The target is a nucleotidyltransferase domain-containing protein from Chitiniphilus.

Target sequence: MSMEISNTWRRNELKVKLESLSDRGYQERVWVEGIMPHGVVHDDFDLAVHFIFDDTDLADDIQSCIGEFLFNQYEVDCVALVVKSIDVVFDRYGINRSDGFYIKTPEWDDVVFYAGKALSKLNELDEK

Starting minibinder: VTFEEVAERIAEEAETEEELYRRYQRLRRRVAAAIAALSAEERDEAERRRRERERGLFRRLLKERGFAQ

Modelled complex:
Amino acid sequence: MSMEISNTWRRNELKVKLESLSDRGYQERVWVEGIMPHGVVHDDFDLAVHFIFDDTDLADDIQSCIGEFLFNQYEVDCVALVVKSIDVVFDRYGINRSDGFYIKTPEWDDVVFYAGKALSKLNELDEK
Amino acid sequence: VTFEEVAERIAEEAETEEELYRRYQRLRRRVAAAIAALSAEERDEAERRRRERERGLFRRLLKERGFAQ
């Protein structure tokens, strides 16, 4: 029982957000063109933003998420880079741009990259 | 009936934190879909108002129900 979390459903939701943030093709098709996956009423960047900044403590106190839906400091370090990369985009361009605007910025490359890395880490640790 | 009033009703009715979150997300997604169907001019203003009213709301509801610290 060396790795245990209290909130499996929130962990699964984090992985869904990281998957969308790491997938440019999904972002173009779903967020920009509005072609939703089967069974999905709506998805966009703003839902990931709400999850990270409003619905959880990932942006405000990510250390407190250890034991709840993150396993350890390695996962915290990976996810914190995602949060920081989004903060960089918002610091430069503001928070009121379209999804199509944000995904075309140079800084968005870091968001995609770090989200993919964080997702891989969570999946790796779920397999152990 | 406002978004906040519906969200508060969901919070009162939910028996678990997961139920509260899933019902809140369904509400949020349906509102987002309705906004996406608006004209470009209407959409920008509606999106701004949505983001402002939703900031911190879910975490407040969790605390009020005793689901969060």

Every structure and binding outcome here is computed; none has been measured.

## Mutant 1: A32E+E54A

In the starting binder, the first working design, A32 on helix 2 rests against target H42, and E54 on helix 3 packs against and hydrogen-bonds to target H50. The pair of replacements is predicted to be deleterious, leaving no reliable pose. Losing the H50 bond or placing glutamate near the target's acidic D44 and D46 could each be responsible.

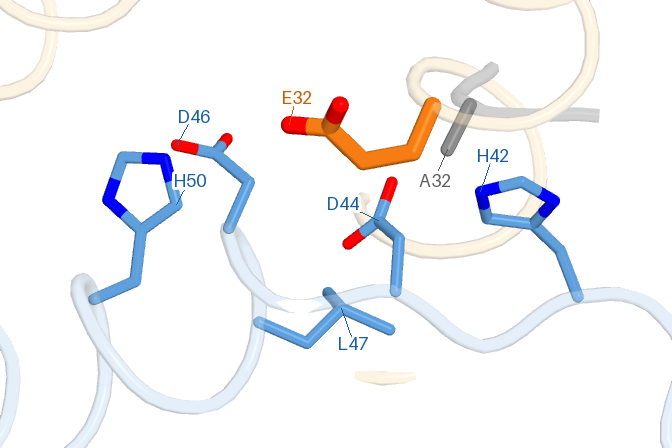
A32E with target H42, D44, D46, L47 and H50; in close-ups, the old side chain is gray, the new one orange and the target blue. These views use one predicted model apiece and draw its polar contacts as dashes; some don't hold up in repeat predictions, and the text doesn't count them.

## Mutant 2: Y21K

Binder Y21, on helix 2, lies against target W9 and E13 and hydrogen-bonds to E13. The calculation strongly disfavors lysine and cannot place the mutant with confidence. Lysine could pair with E13, but probably cannot replace a broad ring against tryptophan.

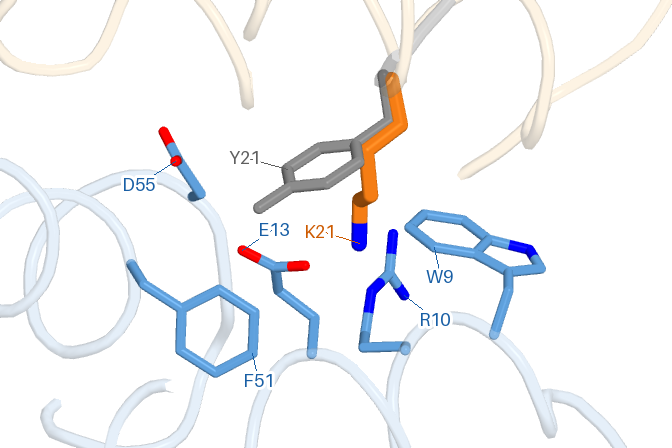
Y21K, overlaid on the earlier pose, with target W9, R10, E13, F51 and D55.

## Mutant 3: E17Y

Binder E17, also on helix 2, packs on target W9 and forms a salt bridge with R10, though it sits near the like-charged E68. Tyrosine is predicted to be damaging. The pose becomes uncertain, plausibly because an uncharged ring cannot keep the R10 salt bridge.

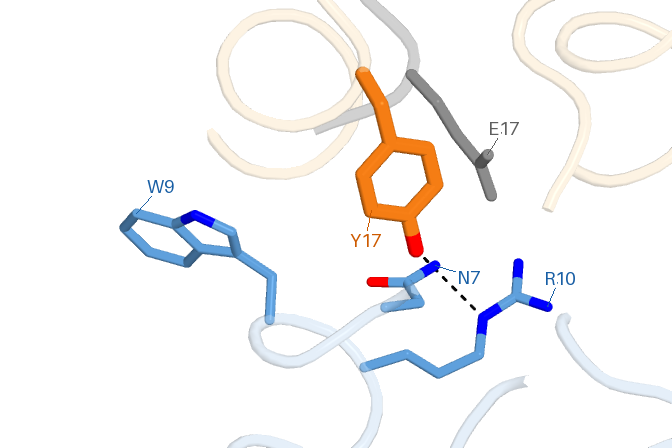
E17Y with target N7, W9 and R10.

## Mutant 4: A32D

This replacement alters only the binder alanine resting on target H42. It is predicted to be neutral and is not kept. Aspartate retains the H42 contact but brings negative charge near target D44 and D46. Binder R51 gains a hydrogen bond to the target's I95 backbone, while R59 stops packing on target D54; these effects may cancel.

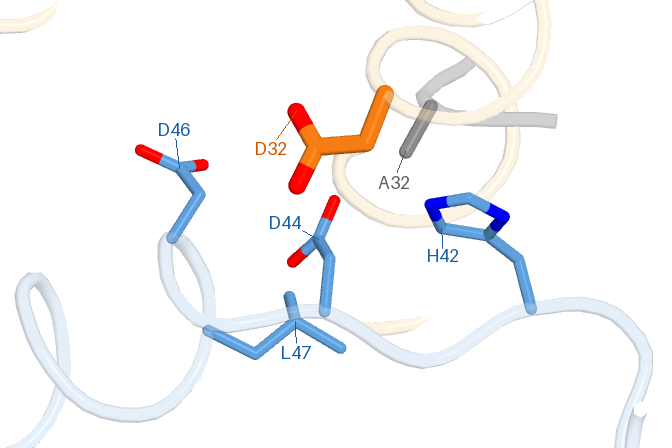
A32D with target H42, D44, D46 and L47.

## Mutant 5: R51H

Binder R51, on helix 3, packs against target D46. Histidine is predicted to be tolerated, without gain. It only grazes target D46 and H50, suggesting that the arginine's packing contributes little in this design.

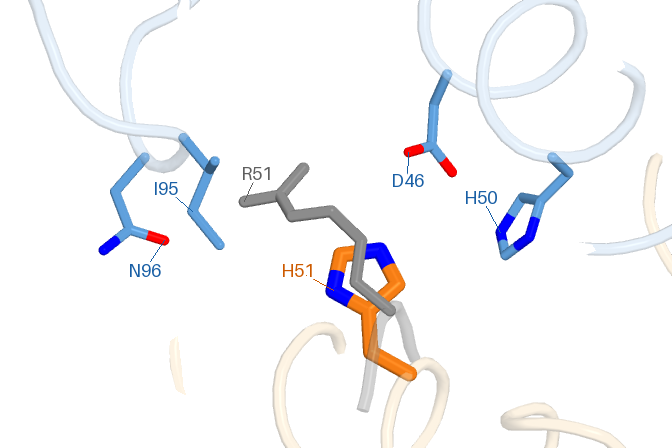
R51H with target D46, H50, I95 and N96.

## Mutant 6: E17Y+R29E

Binder E17 pairs with target R10. Binder R29, on helix 2, forms a salt bridge with target D43, hydrogen-bonds to the H42 backbone and packs on L47, near the like-charged K17. Together the replacements are disfavored by the calculation, and no dependable pose emerges. E17Y was already unfavorable alone, so the effect of R29E cannot be separated.

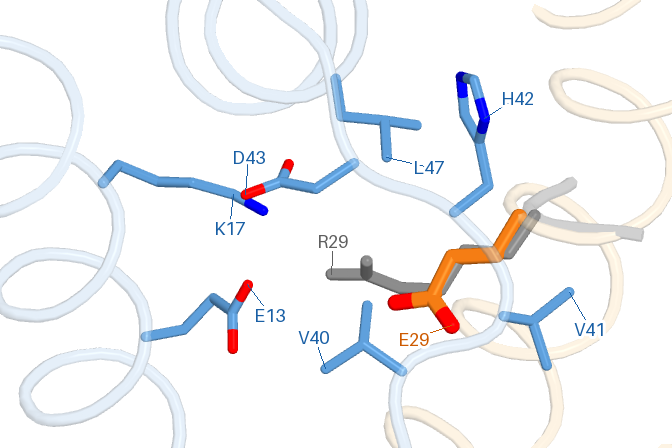
R29E with target E13, K17, V40, V41, H42, D43 and L47.

## Mutant 7: E17K+E47W

Binder E17 contacts target W9 and R10, while E47, on helix 3, sits near the like-charged target D44. This mutant is predicted to be severely damaging. Its placement is unresolved. Lysine would probably repel R10, consistent with a preference for acid at position 17, but the bulky tryptophan may share the blame.

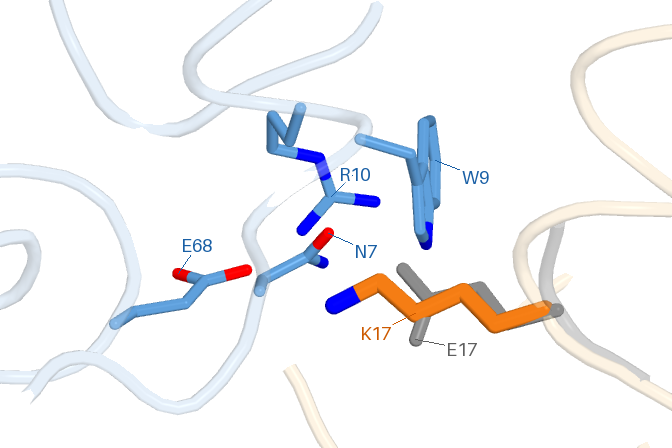
E17K, superimposed on the earlier pose, with target N7, W9, R10 and E68.

## Mutant 8: R29D

Here binder R29, which reaches target H42, D43 and L47, is replaced alone. Aspartate is predicted to be deleterious, and the model settles on no trustworthy pose. A short acid would face D43 with like charge and lack arginine's hydrogen-bond donors, which likely outweighs any relief near target K17.

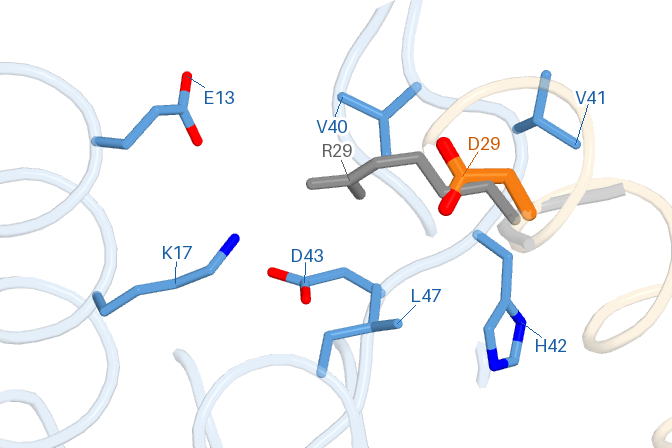
R29D with target E13, K17, V40, V41, H42, D43 and L47.

## Mutant 9: R55D

Binder R55, in the loop between helices 3 and 4, only brushes target D54 and I95. Aspartate here is heavily disfavored by the calculation. No convincing pose remains. Charge acts beyond direct contact, so the target's D54 and D55 may repel the new acid.

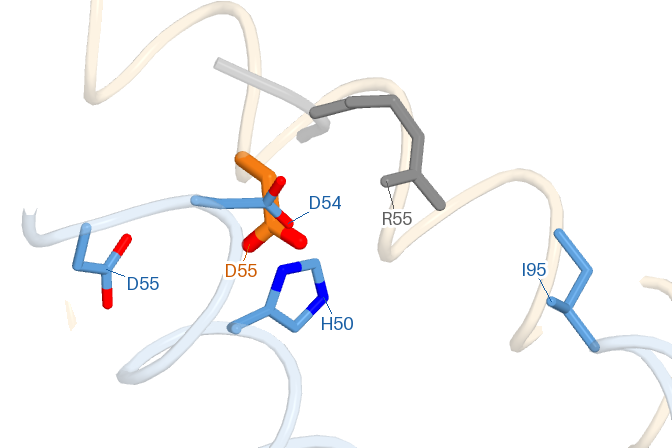
R55D, laid onto the earlier pose, with target H50, D54, D55 and I95.

## Mutant 10: R55K

The same binder arginine, at the fringe of target D54 and I95, becomes lysine. The change is predicted to be neutral and is not adopted. Lysine skims target D54, and binder R59 loses its hydrogen bond to that residue's backbone. Taken with R55D, this suggests that charge matters more at position 55 than exact shape.

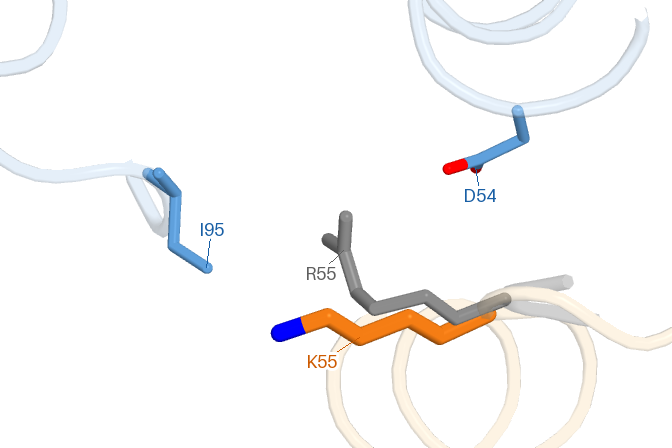
R55K with target D54 and I95.

## Mutant 11: A32G

Glycine removes the binder methyl group that rests on target H42. This is predicted to be beneficial, and the mutant becomes the working design. G32 has only glancing contact with target H42 and D44. Binder Y21 now packs on target F51 and R50 on target D46, although R59 loses its bond to the target's D54 backbone. The helices may settle more favorably without the methyl, though the tolerated aspartate shows that size alone is not the explanation.

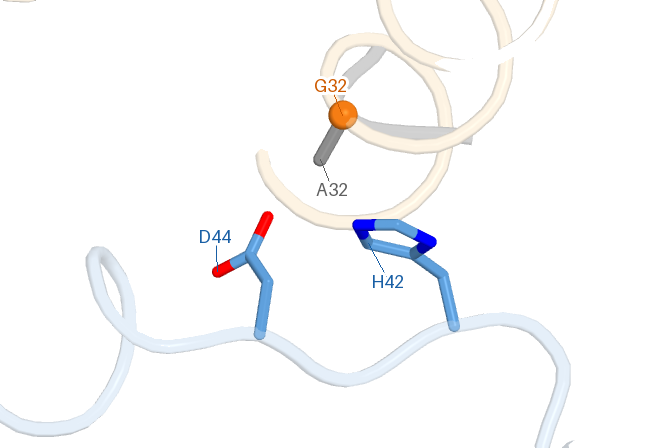
A32G with target H42 and D44.

## Mutant 12: R28H

Binder R28, on helix 2, packs against target L47 and H50 and forms a salt bridge with target D55. Against the new working design, histidine is predicted to be deleterious. The packing survives but the salt bridge does not, probably because histidine is shorter and mostly uncharged.

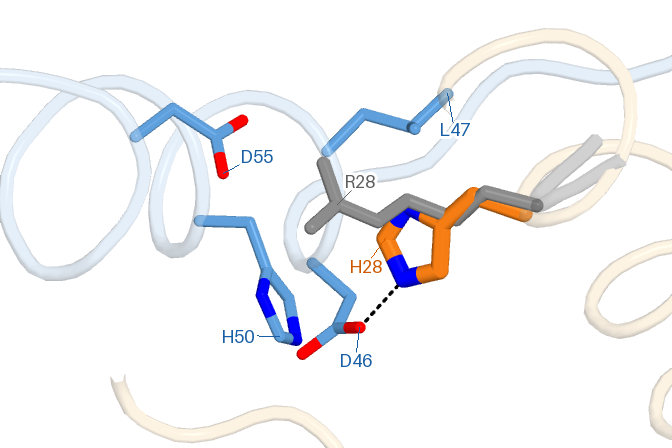
R28H with target D46, L47, H50 and D55.

## Mutant 13: A33I

Binder A33, on helix 2, also lies against target H42. Isoleucine is predicted to be tolerated but offers no advantage, so alanine stays. It keeps the H42 contact, and binder R59 recovers its bond to the target's D54 backbone. The extra bulk apparently fits without finding a new partner.

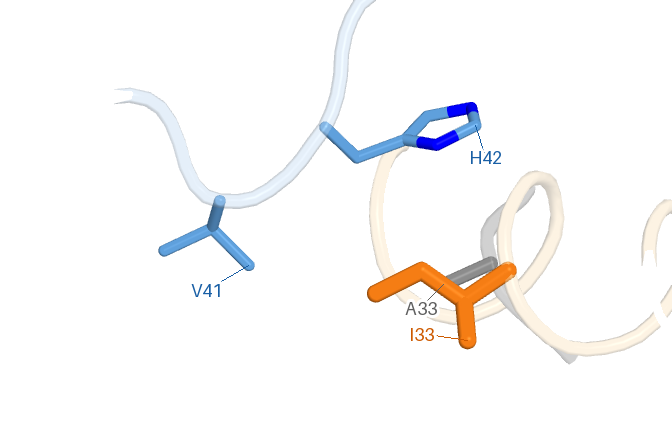
A33I with target V41 and H42.

## Mutant 14: E54D+R59K

In the working design, binder E54 makes only marginal contact with target H50. Binder R59, on helix 4, packs on target D54 and D55 and forms salt bridges with D57 and D60. The combination is predicted to be highly advantageous and is carried forward alongside A32G.

Binder D54 packs against and hydrogen-bonds to target H50. K59 gives up the arginine's packing but keeps its salt bridges and bonds to the target's T56 backbone. Binder R22 loses a salt bridge with target E13. The shorter side chains may position their polar groups better, but neither was tested alone, so the credit belongs to the pair.

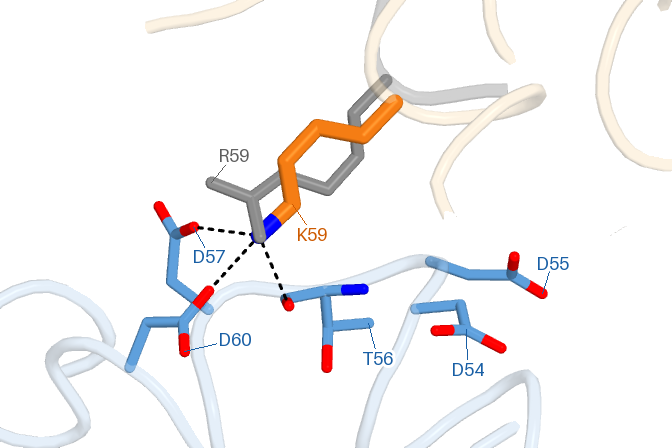
R59K with target D54, D55, T56, D57 and D60.

## Mutant 15: Q25E

Binder Q25, on helix 2, lightly contacts target E13, K17, L47 and D55. The calculation strongly disfavors glutamate. It gains a salt bridge with target K17 but sits close to the like-charged E13, and binder R51 stops packing on target D46. Repulsion in this largely acidic neighborhood probably costs more than the salt bridge returns.

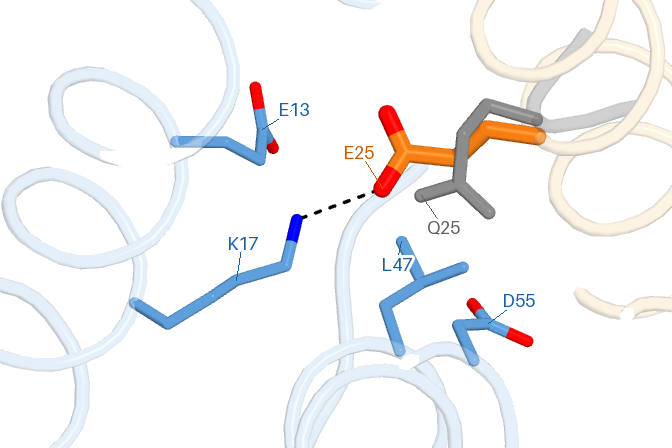
Q25E with target E13, K17, L47 and D55.

## Mutant 16: D44A

Binder D44, on helix 3, has no consistent contact with the target. Alanine is predicted to be neutral and is not retained. It also stays clear of the target. Binder R22 regains its salt bridge with target E13, a distant change that local contacts do not explain.

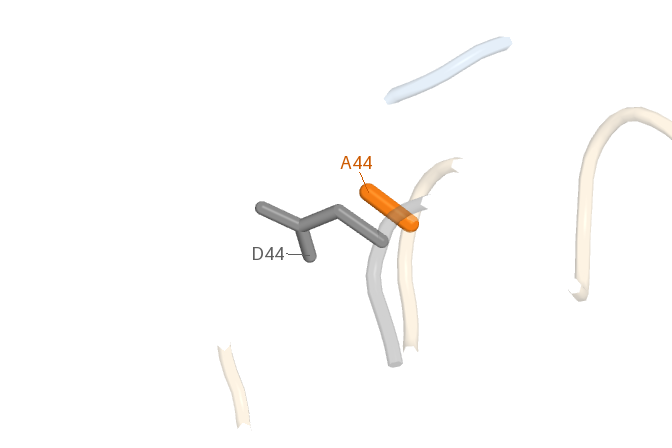
D44A, with no target residue close enough to be drawn.

## What the target wants

The best design is mutant 14, carrying A32G+E54D+R59K. It has a confidently modelled interface and is predicted to be far more favorable than the start.

Final sequence: VTFEEVAERIAEEAETEEELYRRYQRLRRRVGAAIAALSAEERDEAERRRRERDRGLFKRLLKERGFAQ

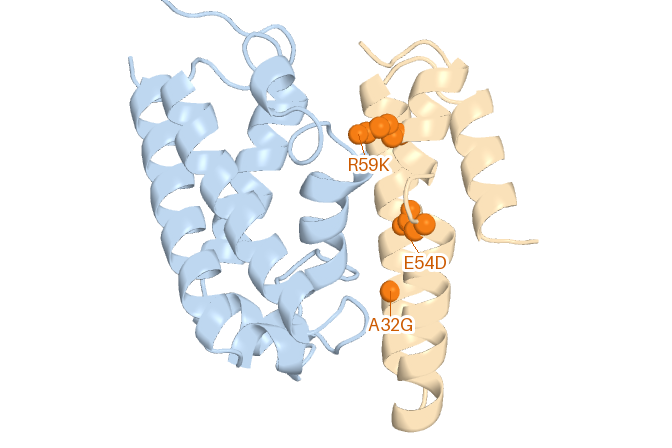
The final complex, with the target pale blue, the binder pale orange and side chains that differ from the start as orange spheres.

On binder helix 2, the predictions favor an acid at 17 for target R10, and tyrosine at 21 to cover W9 and F51 and hydrogen-bond to E13. They favor arginine at 28 to reach target D55 and at 29 to engage H42 and L47. Glycine does best of the residues tried at 32, while 33 accepts alanine or isoleucine.

Further along the binder, the calculation favors aspartate at 54 against target H50 together with lysine at 59 against D57 and D60, and accepts either arginine or lysine at 55. In the final model, binder R50 pairs with target D44 and D46, and F58 packs on target D55; neither was varied. Binder R51 reaches target D46, D99 and the I95 and R97 backbones, although histidine was tolerated there in the starting design.

Overall, the predictions favor positive charge facing this mostly acidic surface, with acids reserved for partners such as target R10 and H50. They argue against acids at binder positions 25, 29 and 55, and against giving up the ring at 21 or the salt bridges at 17 and 28.